# Designing a minibinder against a Methylobacterium endonuclease

A tryptophan, with its broad, flat ring, sits on a strand of our target, an endonuclease from Methylobacterium. Around it lie other hydrophobic side chains and, farther out, several arginines. The binder has 70 residues.

Target sequence: MTAFATRPRPAEPHVTFQDFVASRPDEEKWELIEGCFVMQAQPSIDHQIITSNLDRLLNDALERTAPGRIAVPNPAIDLSPTIRGHTYVPDIAIIDLAEFEPGQNVVGTLYLAVEIISPSDRRRISRLNRRKIDVKLAGYEALPTCEAVLLIEQRAFEVTLSERAGHGWVRRRMTDPDDRLVIASAGLDCRLGDVYARTTLARARR

Starting binder: MDEDEYEDFMEFVESISDPIEEMVREKRKRYPNMEIIIYPEDGYFIIELVNDEDDDEVESIYYPYRKKVR

Predicted complex (target, then binder):
Amino acid sequence: MTAFATRPRPAEPHVTFQDFVASRPDEEKWELIEGCFVMQAQPSIDHQIITSNLDRLLNDALERTAPGRIAVPNPAIDLSPTIRGHTYVPDIAIIDLAEFEPGQNVVGTLYLAVEIISPSDRRRISRLNRRKIDVKLAGYEALPTCEAVLLIEQRAFEVTLSERAGHGWVRRRMTDPDDRLVIASAGLDCRLGDVYARTTLARARR
Amino acid sequence: MDEDEYEDFMEFVESISDPIEEMVREKRKRYPNMEIIIYPEDGYFIIELVNDEDDDEVESIYYPYRKKVR
């Protein structure tokens, strides 16, 4: 067993999820999903290209339409005030620019989450008998501030947008590179193909 | 998970940190997109190793659970 240092903890001798994560190498991304500690798989290069494309597209739109908000890759979102036992690391989150301090690496909510789907996201977590992505989608949608969730497939042109509408959520699936991806809450209006630009998928289509 | 089980789980996770790091490094040579899931169940602490590139490949490591007297 290895720990970097014993930390003083008032009246609590045990380790929390955040203390566990702090003990891990920085490159590991850990999530807390209904009591399970889950280390994310290393993203593929195409995954990272999609992240880079979409982060740029979102921030360009936000600078025009909602400059108090910013899209950030891989922030830790502590959902525990809303759903106990949940901390997620979306591929991109739109967060409030004014709601964190210097050195802070965990925020308590988001306006929009992006999940770029890998095969393991659709696999059931054995203990929960639920797919990881279904649990996380429900978690994001439960956040009072969350206005949209974007699910992006890596191996096909396919994006699902879930947007808050009154008392529920409306979901749209887009599969044509010429489809318009419109996210009103972020001020985004782009081609679906722009999200996939320069990926191996987009290049093979030619 | 109750408080005692959670505390025992966290002690387990800390006790296997170095074995986990070595296991991850060796498995990533073969499975670069591996995911790890750790949780308690049925008297065991379970470590699931999931190959993100192959939907059917899952390895499970079972570590017997024993309550600690306090």
């Amino acid at each position: 067993m290895t720990a970097f240092a014993t930390r003083p903890r008032p009246a609590e001798p045990h380790v929390t999820f955040q203390d566990f994560v702090a003990s891990r190498p920085d490159e590991e991304k850990w999530e807390l999903i209904e009591g399970c500690f889950v280390m994310q798989a290393q993203p593929s290069i195409d995954h990272q290209i999609i992240t880079s494309n979409l982060d740029r597209l979102l921030n360009d739109a936000l600078e025009r339409t909602a400059p108090g908000r910013i899209a950030v890759p891989n922030p830790a979102i502590d959902l525990s005030p809303t759903i106990r036992g949940h901390t997620y690391v979306p591929d991109i989150a739109i967060i409030d620019l004014a709601e964190f301090e210097p050195g802070q690496n965990v925020v308590g909510t988001l306006y929009l989450a992006v999940e770029i789907i890998s095969p393991s996201d659709r696999r059931r977590i054995s203990r929960l008998n639920r797919r990881k992505i279904d649990v996380k989608l429900a978690g994001y949608e439960a956040l009072p501030t969350c206005e949209a969730v974007l699910l992006i497939e890596q191996r096909a042109f396919e994006v699902t947008l879930s947007e808050r509408a009154g008392h529920g959520w409306v979901r749209r699936r887009m599969t044509d590179p010429d489809d318009r991806l419109v996210i009103a809450s972020a001020g985004l209006d782009c081609r679906l193909g722009d999200v996939y630009a320069r990926t191996t998928l987009a290049r093979a289509r030619r | 998970m109750d408080e005692d089980e959670y505390e025992d789980f966290m002690e387990f996770v800390e006790s296997i940190s170095d074995p986990i790091e070595e296991m991850v490094r060796e498995k990533r040579k073969r499975y670069p997109n591996m995911e790890i899931i750790i949780y308690p169940e049925d008297g065991y602490f379970i470590i699931e190793l999931v190959n993100d590139e192959d939907d059917d490949e899952v390895e499970s490591i079972y570590y017997p659970y024993r309550k600690k007297v306090r």

All structures and outcomes here come from computer prediction, and none is measured. The binder's first helix lies against target F20 and F37, while its first strand pairs with the target strand running through F37 and M39, near the tryptophan, W30. Each mutant is built on the running best and compared with it, and its swaps carry forward only if it takes that place.

## The first strand and its surroundings

Problem: A mutant combines M10Q, Y39L, E41D and D55A. Binder M10 touches target V15 and F37, Y39 touches target C36 and R127, E41 grazes R127, and D55 forms a salt bridge and backbone hydrogen bond with target R123. Is the predicted binding stronger or weaker?

Solution: Neither; it is about equivalent. Q10 keeps only V15, L39 keeps the tyrosine's partners, D41 has no steady contact, and A55 rests against target P119 and R123. The salt bridge seems dispensable, though the swaps may offset one another.

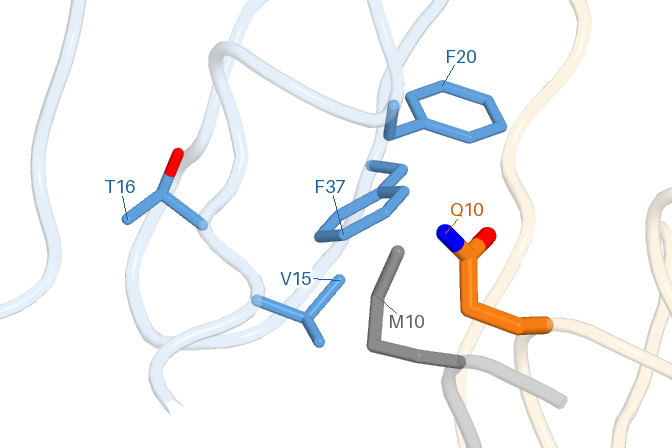
M10Q near target V15, T16, F20 and F37, with the old side chain gray, the new one orange and target residues blue. Only one of the repeated predictions is pictured each time, with dashes for its possible hydrogen bonds; only those that persist from model to model count as bonds in the text.

Problem: Binder E41, on the first strand, only brushes target R127. Does E41R retain, exceed or fall short of the running best's predicted binding?

Solution: It retains it. R41 hydrogen-bonds to the backbone of target S126. Reversing the charge matters little, suggesting that the glutamate's attraction to R127 contributes little.

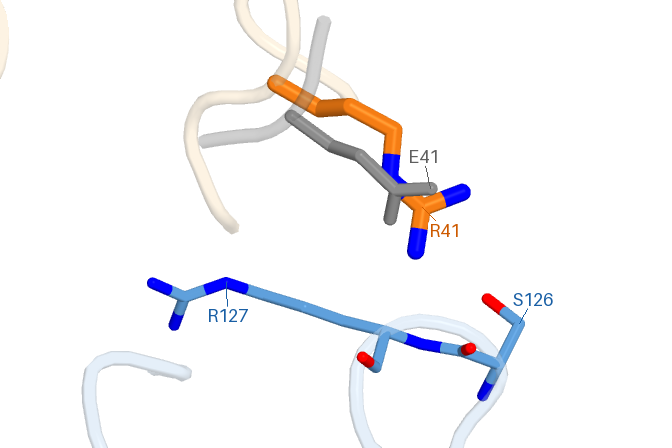
E41R beside target S126 and R127.

Problem: Say we introduce E11D, M34F, E35Q and Y39R. Binder E11 has no steady contact, M34 skims target M39 through Q42, and Y39 touches target C36 and R127. E35 touches target V38, hydrogen-bonds to S120 and forms a salt bridge with K132. Predicted gain, loss or no real change?

Solution: Loss. The mutant cannot be placed reliably, so its contacts are unknown. An arginine near target R127 could be repelled, but no single swap can be blamed.

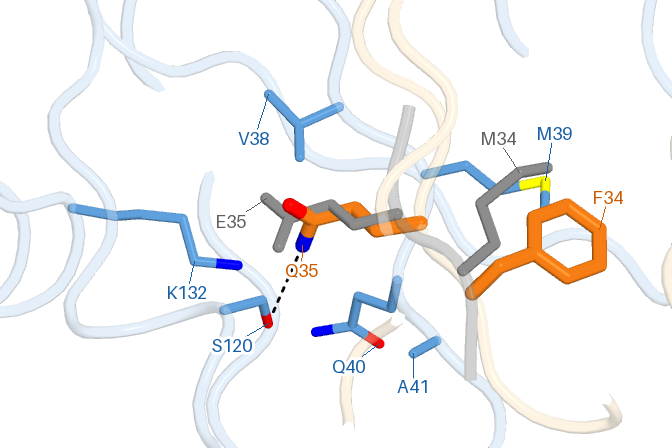
E35Q and M34F amid target V38, M39, Q40, A41, S120 and K132.

Problem: Would M34I, I36W, D52N and D56Y be expected to help or hurt? Binder M34 skims the target, and I36 lies against target W30 and M39, sharing a backbone hydrogen bond with M39. In the binder's loop, D52 touches target A41 and hydrogen-bonds to S118 and S120, while D56 has no steady partner.

Solution: They hurt the prediction badly, leaving no trustworthy binding arrangement. A bulky tryptophan at 36 might crowd the paired strands, though the other swaps may share responsibility.

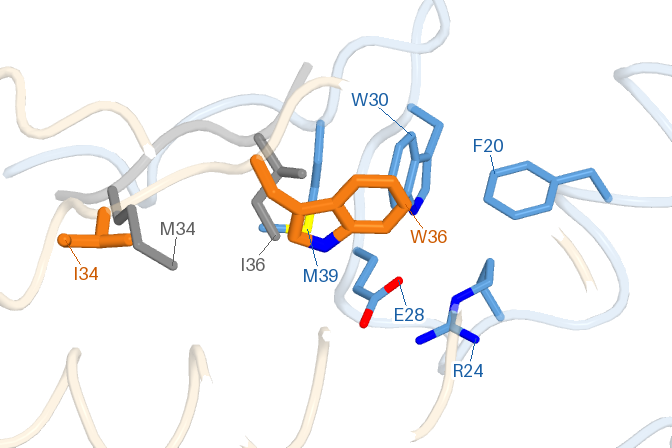
I36W and M34I, laid onto the earlier design's pose, with target F20, R24, E28, W30 and M39.

## The helix and the target's aromatic patch

Problem: Binder F9, in the first helix, rests on target F37. After F9L, does predicted binding go down?

Solution: No, it goes up, and this mutant becomes the running best. L9 still meets F37, and binder M1 now reaches target G35. The smaller, still hydrophobic leucine may let the helix settle more comfortably.

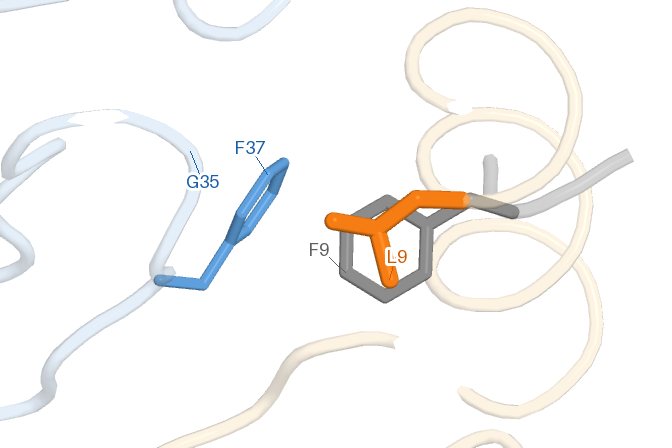
F9L beside target G35 and F37.

Problem: Binder E5 forms a salt bridge with target R127, and E14 touches target V15. I38 lies against target W30 and shares a backbone hydrogen bond with F37, while E41 grazes R127. How do E5D, E14R, I38F and E41V alter the modelled interaction?

Solution: It is greatly diminished, and the binder's placement becomes uncertain. A phenylalanine may be too large beside W30, and aspartate may be too short to reach R127, but neither idea is tested alone.

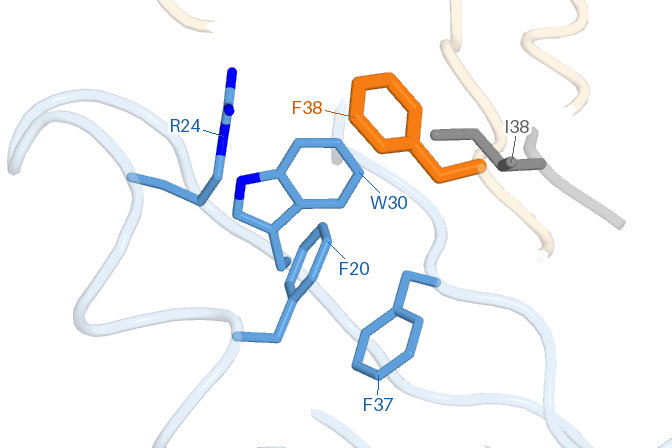
I38F among target F20, R24, W30 and F37.

Problem: Binder Y6, early in the helix, touches target L32. Is the Y6F mutant predicted to be a stronger binder or a weaker one?

Solution: Neither. F6 touches target L32 and F37, and hydrogen bonds elsewhere come and go. The hydroxyl appears unnecessary on this hydrophobic surface.

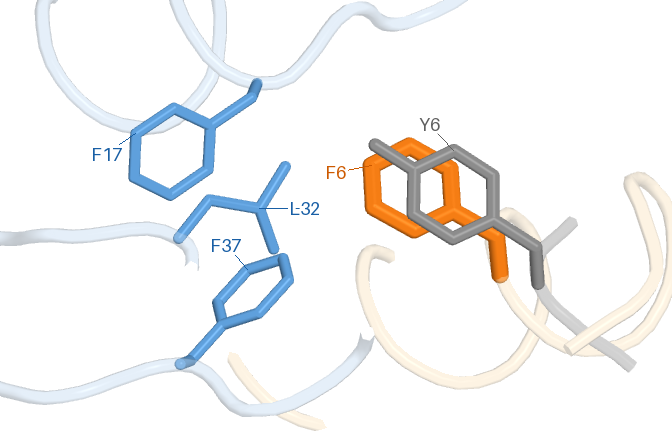
Y6F near target F17, L32 and F37.

Problem: Binder I20, farther along the helix, leans on target W30. Does I20L retain, exceed or fall short of the running best's predicted binding?

Solution: It far exceeds it and becomes the running best. L20 meets both W30 and target R24, and binder R28 reaches target M39 and Q42, although a salt bridge and a hydrogen bond elsewhere disappear. Leucine branches farther from the backbone than isoleucine, which generally suits a helix and may fit this spot more closely.

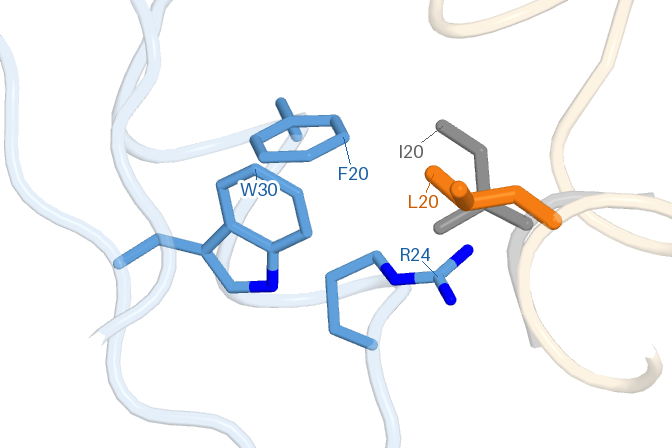
I20L with target F20, R24 and W30.

## The strands and the adjoining loop

Problem: Say we introduce Y6F, M34L, V50I and D52H. Binder Y6 now touches target L32 and F37, and M34 skims target M39, Q40 and A41. V50, on the second strand, touches target R123, and D52 touches target P119. Predicted gain, loss or no real change?

Solution: Gain, and all four swaps carry forward. F6 meets target L32 and G35, L34 settles against M39, I50 keeps R123, and H52 spans P119, S120 and R123. Fuller packing may explain it. Y6F made little difference alone earlier, which points toward the other swaps without singling one out.

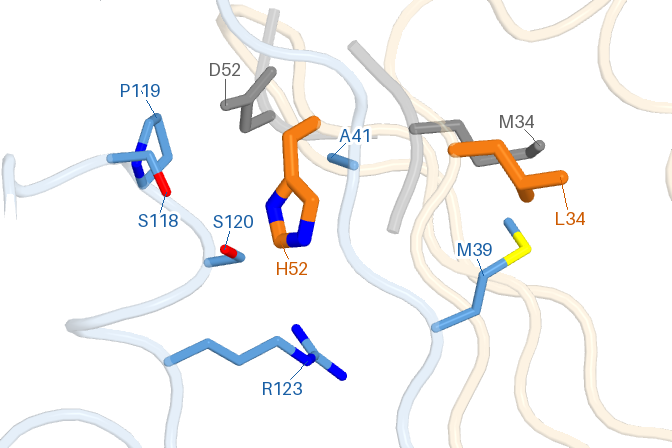
D52H and M34L near target M39, A41, S118, P119, S120 and R123.

Problem: Binder E35 touches target V38 and forms a salt bridge with K132. Would E35Q alone be expected to help or hurt?

Solution: Neither, really. Q35 touches target A41 and S120 and hydrogen-bonds to S120, while binder H52 loses P119 and S120. The new contacts may compensate for the salt bridge. This also suggests that E35Q is not by itself the cause of the earlier loss, although the background differs.

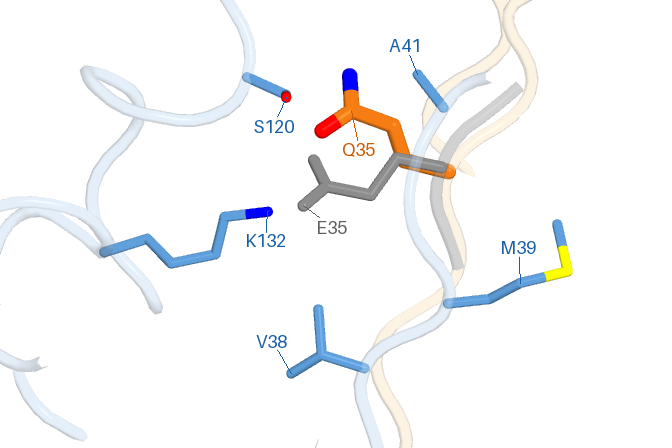
E35Q amid target V38, M39, A41, S120 and K132.

Problem: Binder E41 still only grazes target R127. After E41Q, does predicted binding go down?

Solution: Yes, it does. Q41 grazes R127 just as lightly, while binder M1, E14 and L20 lose contact with target C36, V15 and F20, respectively. The local contacts do not explain this, and lost charge is a poor explanation because E41R was tolerated earlier.

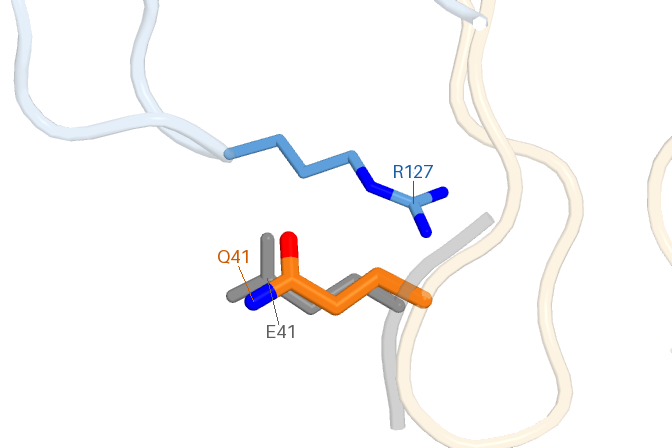
E41Q beside target R127.

Problem: Binder E21 touches target P25, and I36 lies against target W30 and M39. P40 makes a backbone hydrogen bond to target R127, and K68 has no steady contact. How do E21D, I36V, P40Y and K68F alter the modelled interaction?

Solution: It is diminished. D21 forms a salt bridge with target R24, V36 and Y40 keep their predecessors' contacts, and F68 finds no partner. Elsewhere, binder E5 loses its salt bridge to R127 and S17 its backbone hydrogen bond to R24. Valine may fill the space by W30 less well, but the cause is not isolated.

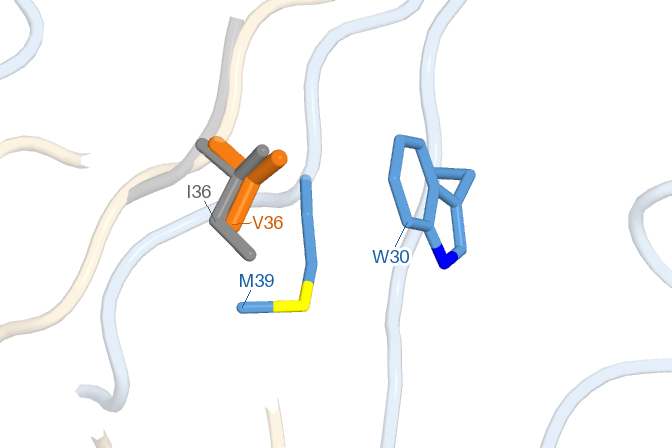
I36V against target W30 and M39.

Problem: Consider V13W, L34V, E41D and H52V. Binder V13 nestles against target F20 and F37, L34 touches target M39, E41 grazes R127, and H52 spans P119, S120 and R123. Is the predicted binding stronger or weaker?

Solution: Much weaker, and the binder shifts position. W13 meets target F20, R24 and W30, V34 makes only glancing contact, D41 has no steady partner, and V52 touches target A41. The large tryptophan may displace the helix, while the valines may leave gaps.

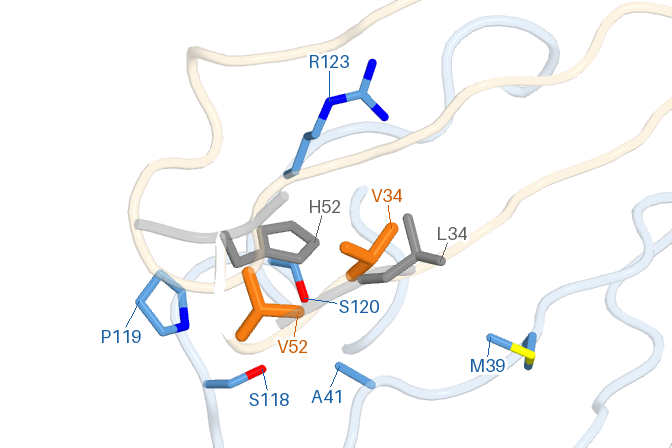
H52V and L34V near target M39, A41, S118, P119, S120 and R123.

Problem: Binder E53, in the loop, has no steady target contact. Does E53D retain, exceed or fall short of the running best's predicted binding?

Solution: It retains it. D53 has no steady partner either, so shortening the side chain while keeping its charge probably disturbs little.

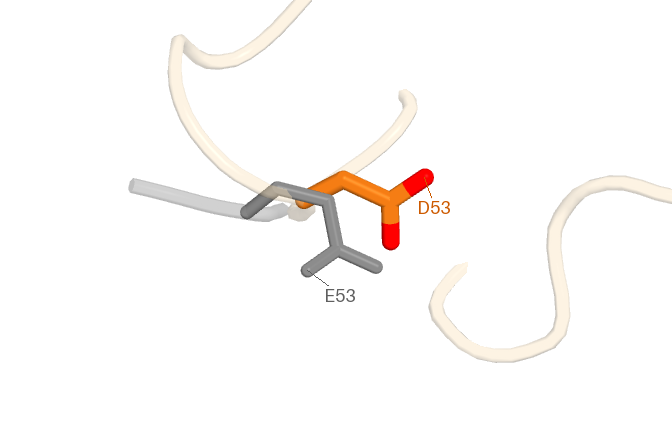
E53D, with no target residue close enough to be drawn.

## Along the helix

Problem: Binder V13 sits mid-helix against target F20 and F37. Say we introduce V13P. Predicted gain, loss or no real change?

Solution: A large loss. The binder moves, its P13 meets target E12, and its M1 and E5 lose their partners. Proline cannot donate a backbone hydrogen bond, so it probably distorts the helix where it faces the aromatic patch.

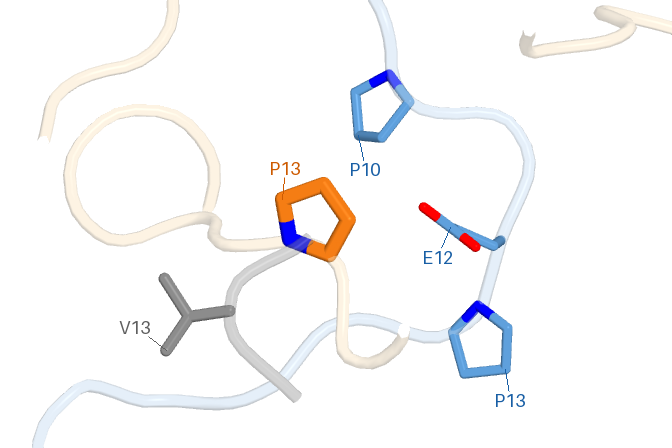
V13P, with the earlier binder laid onto the mutant's pose, near target P10, E12 and P13.

Problem: Binder E21 touches target P25. Would E21N be expected to help or hurt?

Solution: Neither, really. N21 hydrogen-bonds to target R24, while binder S17 loses its hydrogen bonds to that arginine. One polar partner seems to replace another.

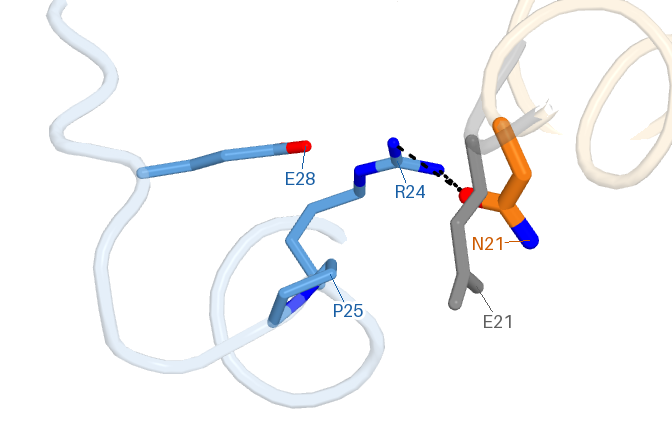
E21N near target R24, P25 and E28.

Problem: Binder E7 only brushes target H14. After E7L, does predicted binding go down?

Solution: No, it stays level. L7 makes no steady contact, so the added hydrophobic surface apparently has nothing to cover.

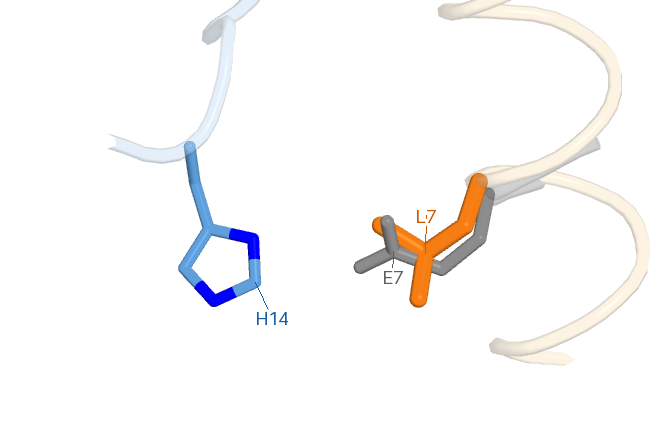
E7L near target H14.

Problem: Binder V24 touches target E28 and M39. How does V24I alter the modelled interaction?

Solution: It leaves it essentially unaltered. I24 keeps the same partners, suggesting room for the extra carbon but little reward for it.

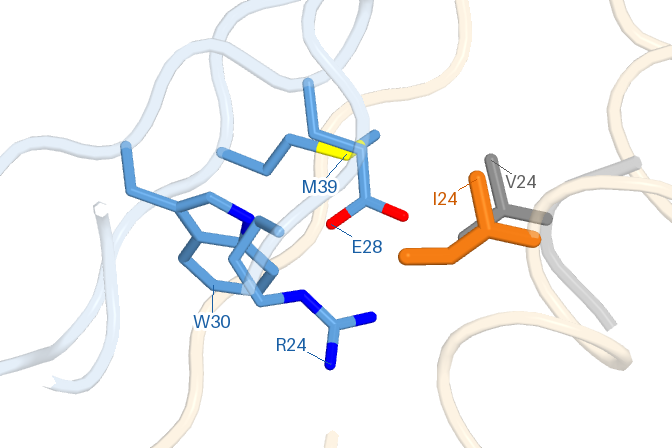
V24I with target R24, E28, W30 and M39.

## The whole interface

The best design overall carries Y6F, F9L, I20L, M34L, V50I and D52H. It is predicted to bind far better than the starting binder, with a confidently modelled interface.

Final binder: MDEDEFEDLMEFVESISDPLEEMVREKRKRYPNLEIIIYPEDGYFIIELINHEDDDEVESIYYPYRKKVR

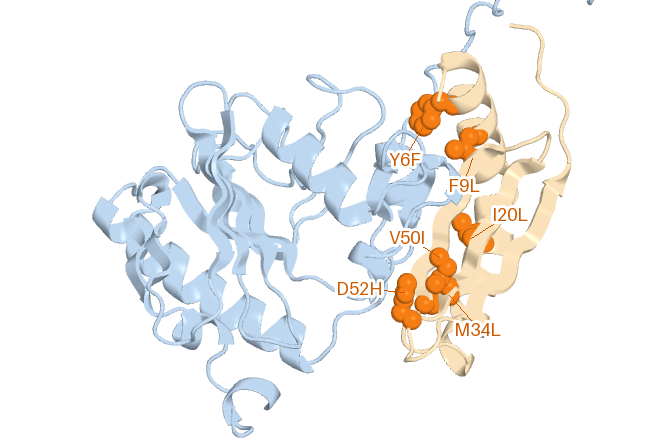
The final complex, with the target pale blue, the binder pale orange and side chains that differ from the start as orange spheres.

The predictions favor an unbroken helix presenting moderately sized hydrophobic side chains to target F20, W30 and F37. Leucines at binder positions 9 and 20 have the clearest support, with M10 and V13 between them and either aromatic residue tried at 6. Alongside, binder I36 and I38 cover W30 and pair through their backbones with target M39 and F37. L34 against target M39, I50 against R123 and H52 against P119, S120 and R123 are favored as part of a group.

Polar positions look more forgiving. Binder 21 accepts asparagine and 35 accepts glutamine, while the swaps at 7, 24 and 53 change little. New salt bridges and hydrogen bonds do not reliably improve the prediction.

The predictions argue against proline at binder position 13 and glutamine at 41. They also suggest caution with large aromatics at 13, 36 and 38, arginine at 39, and valine at 34, 36 or 52, although these appear only alongside other swaps.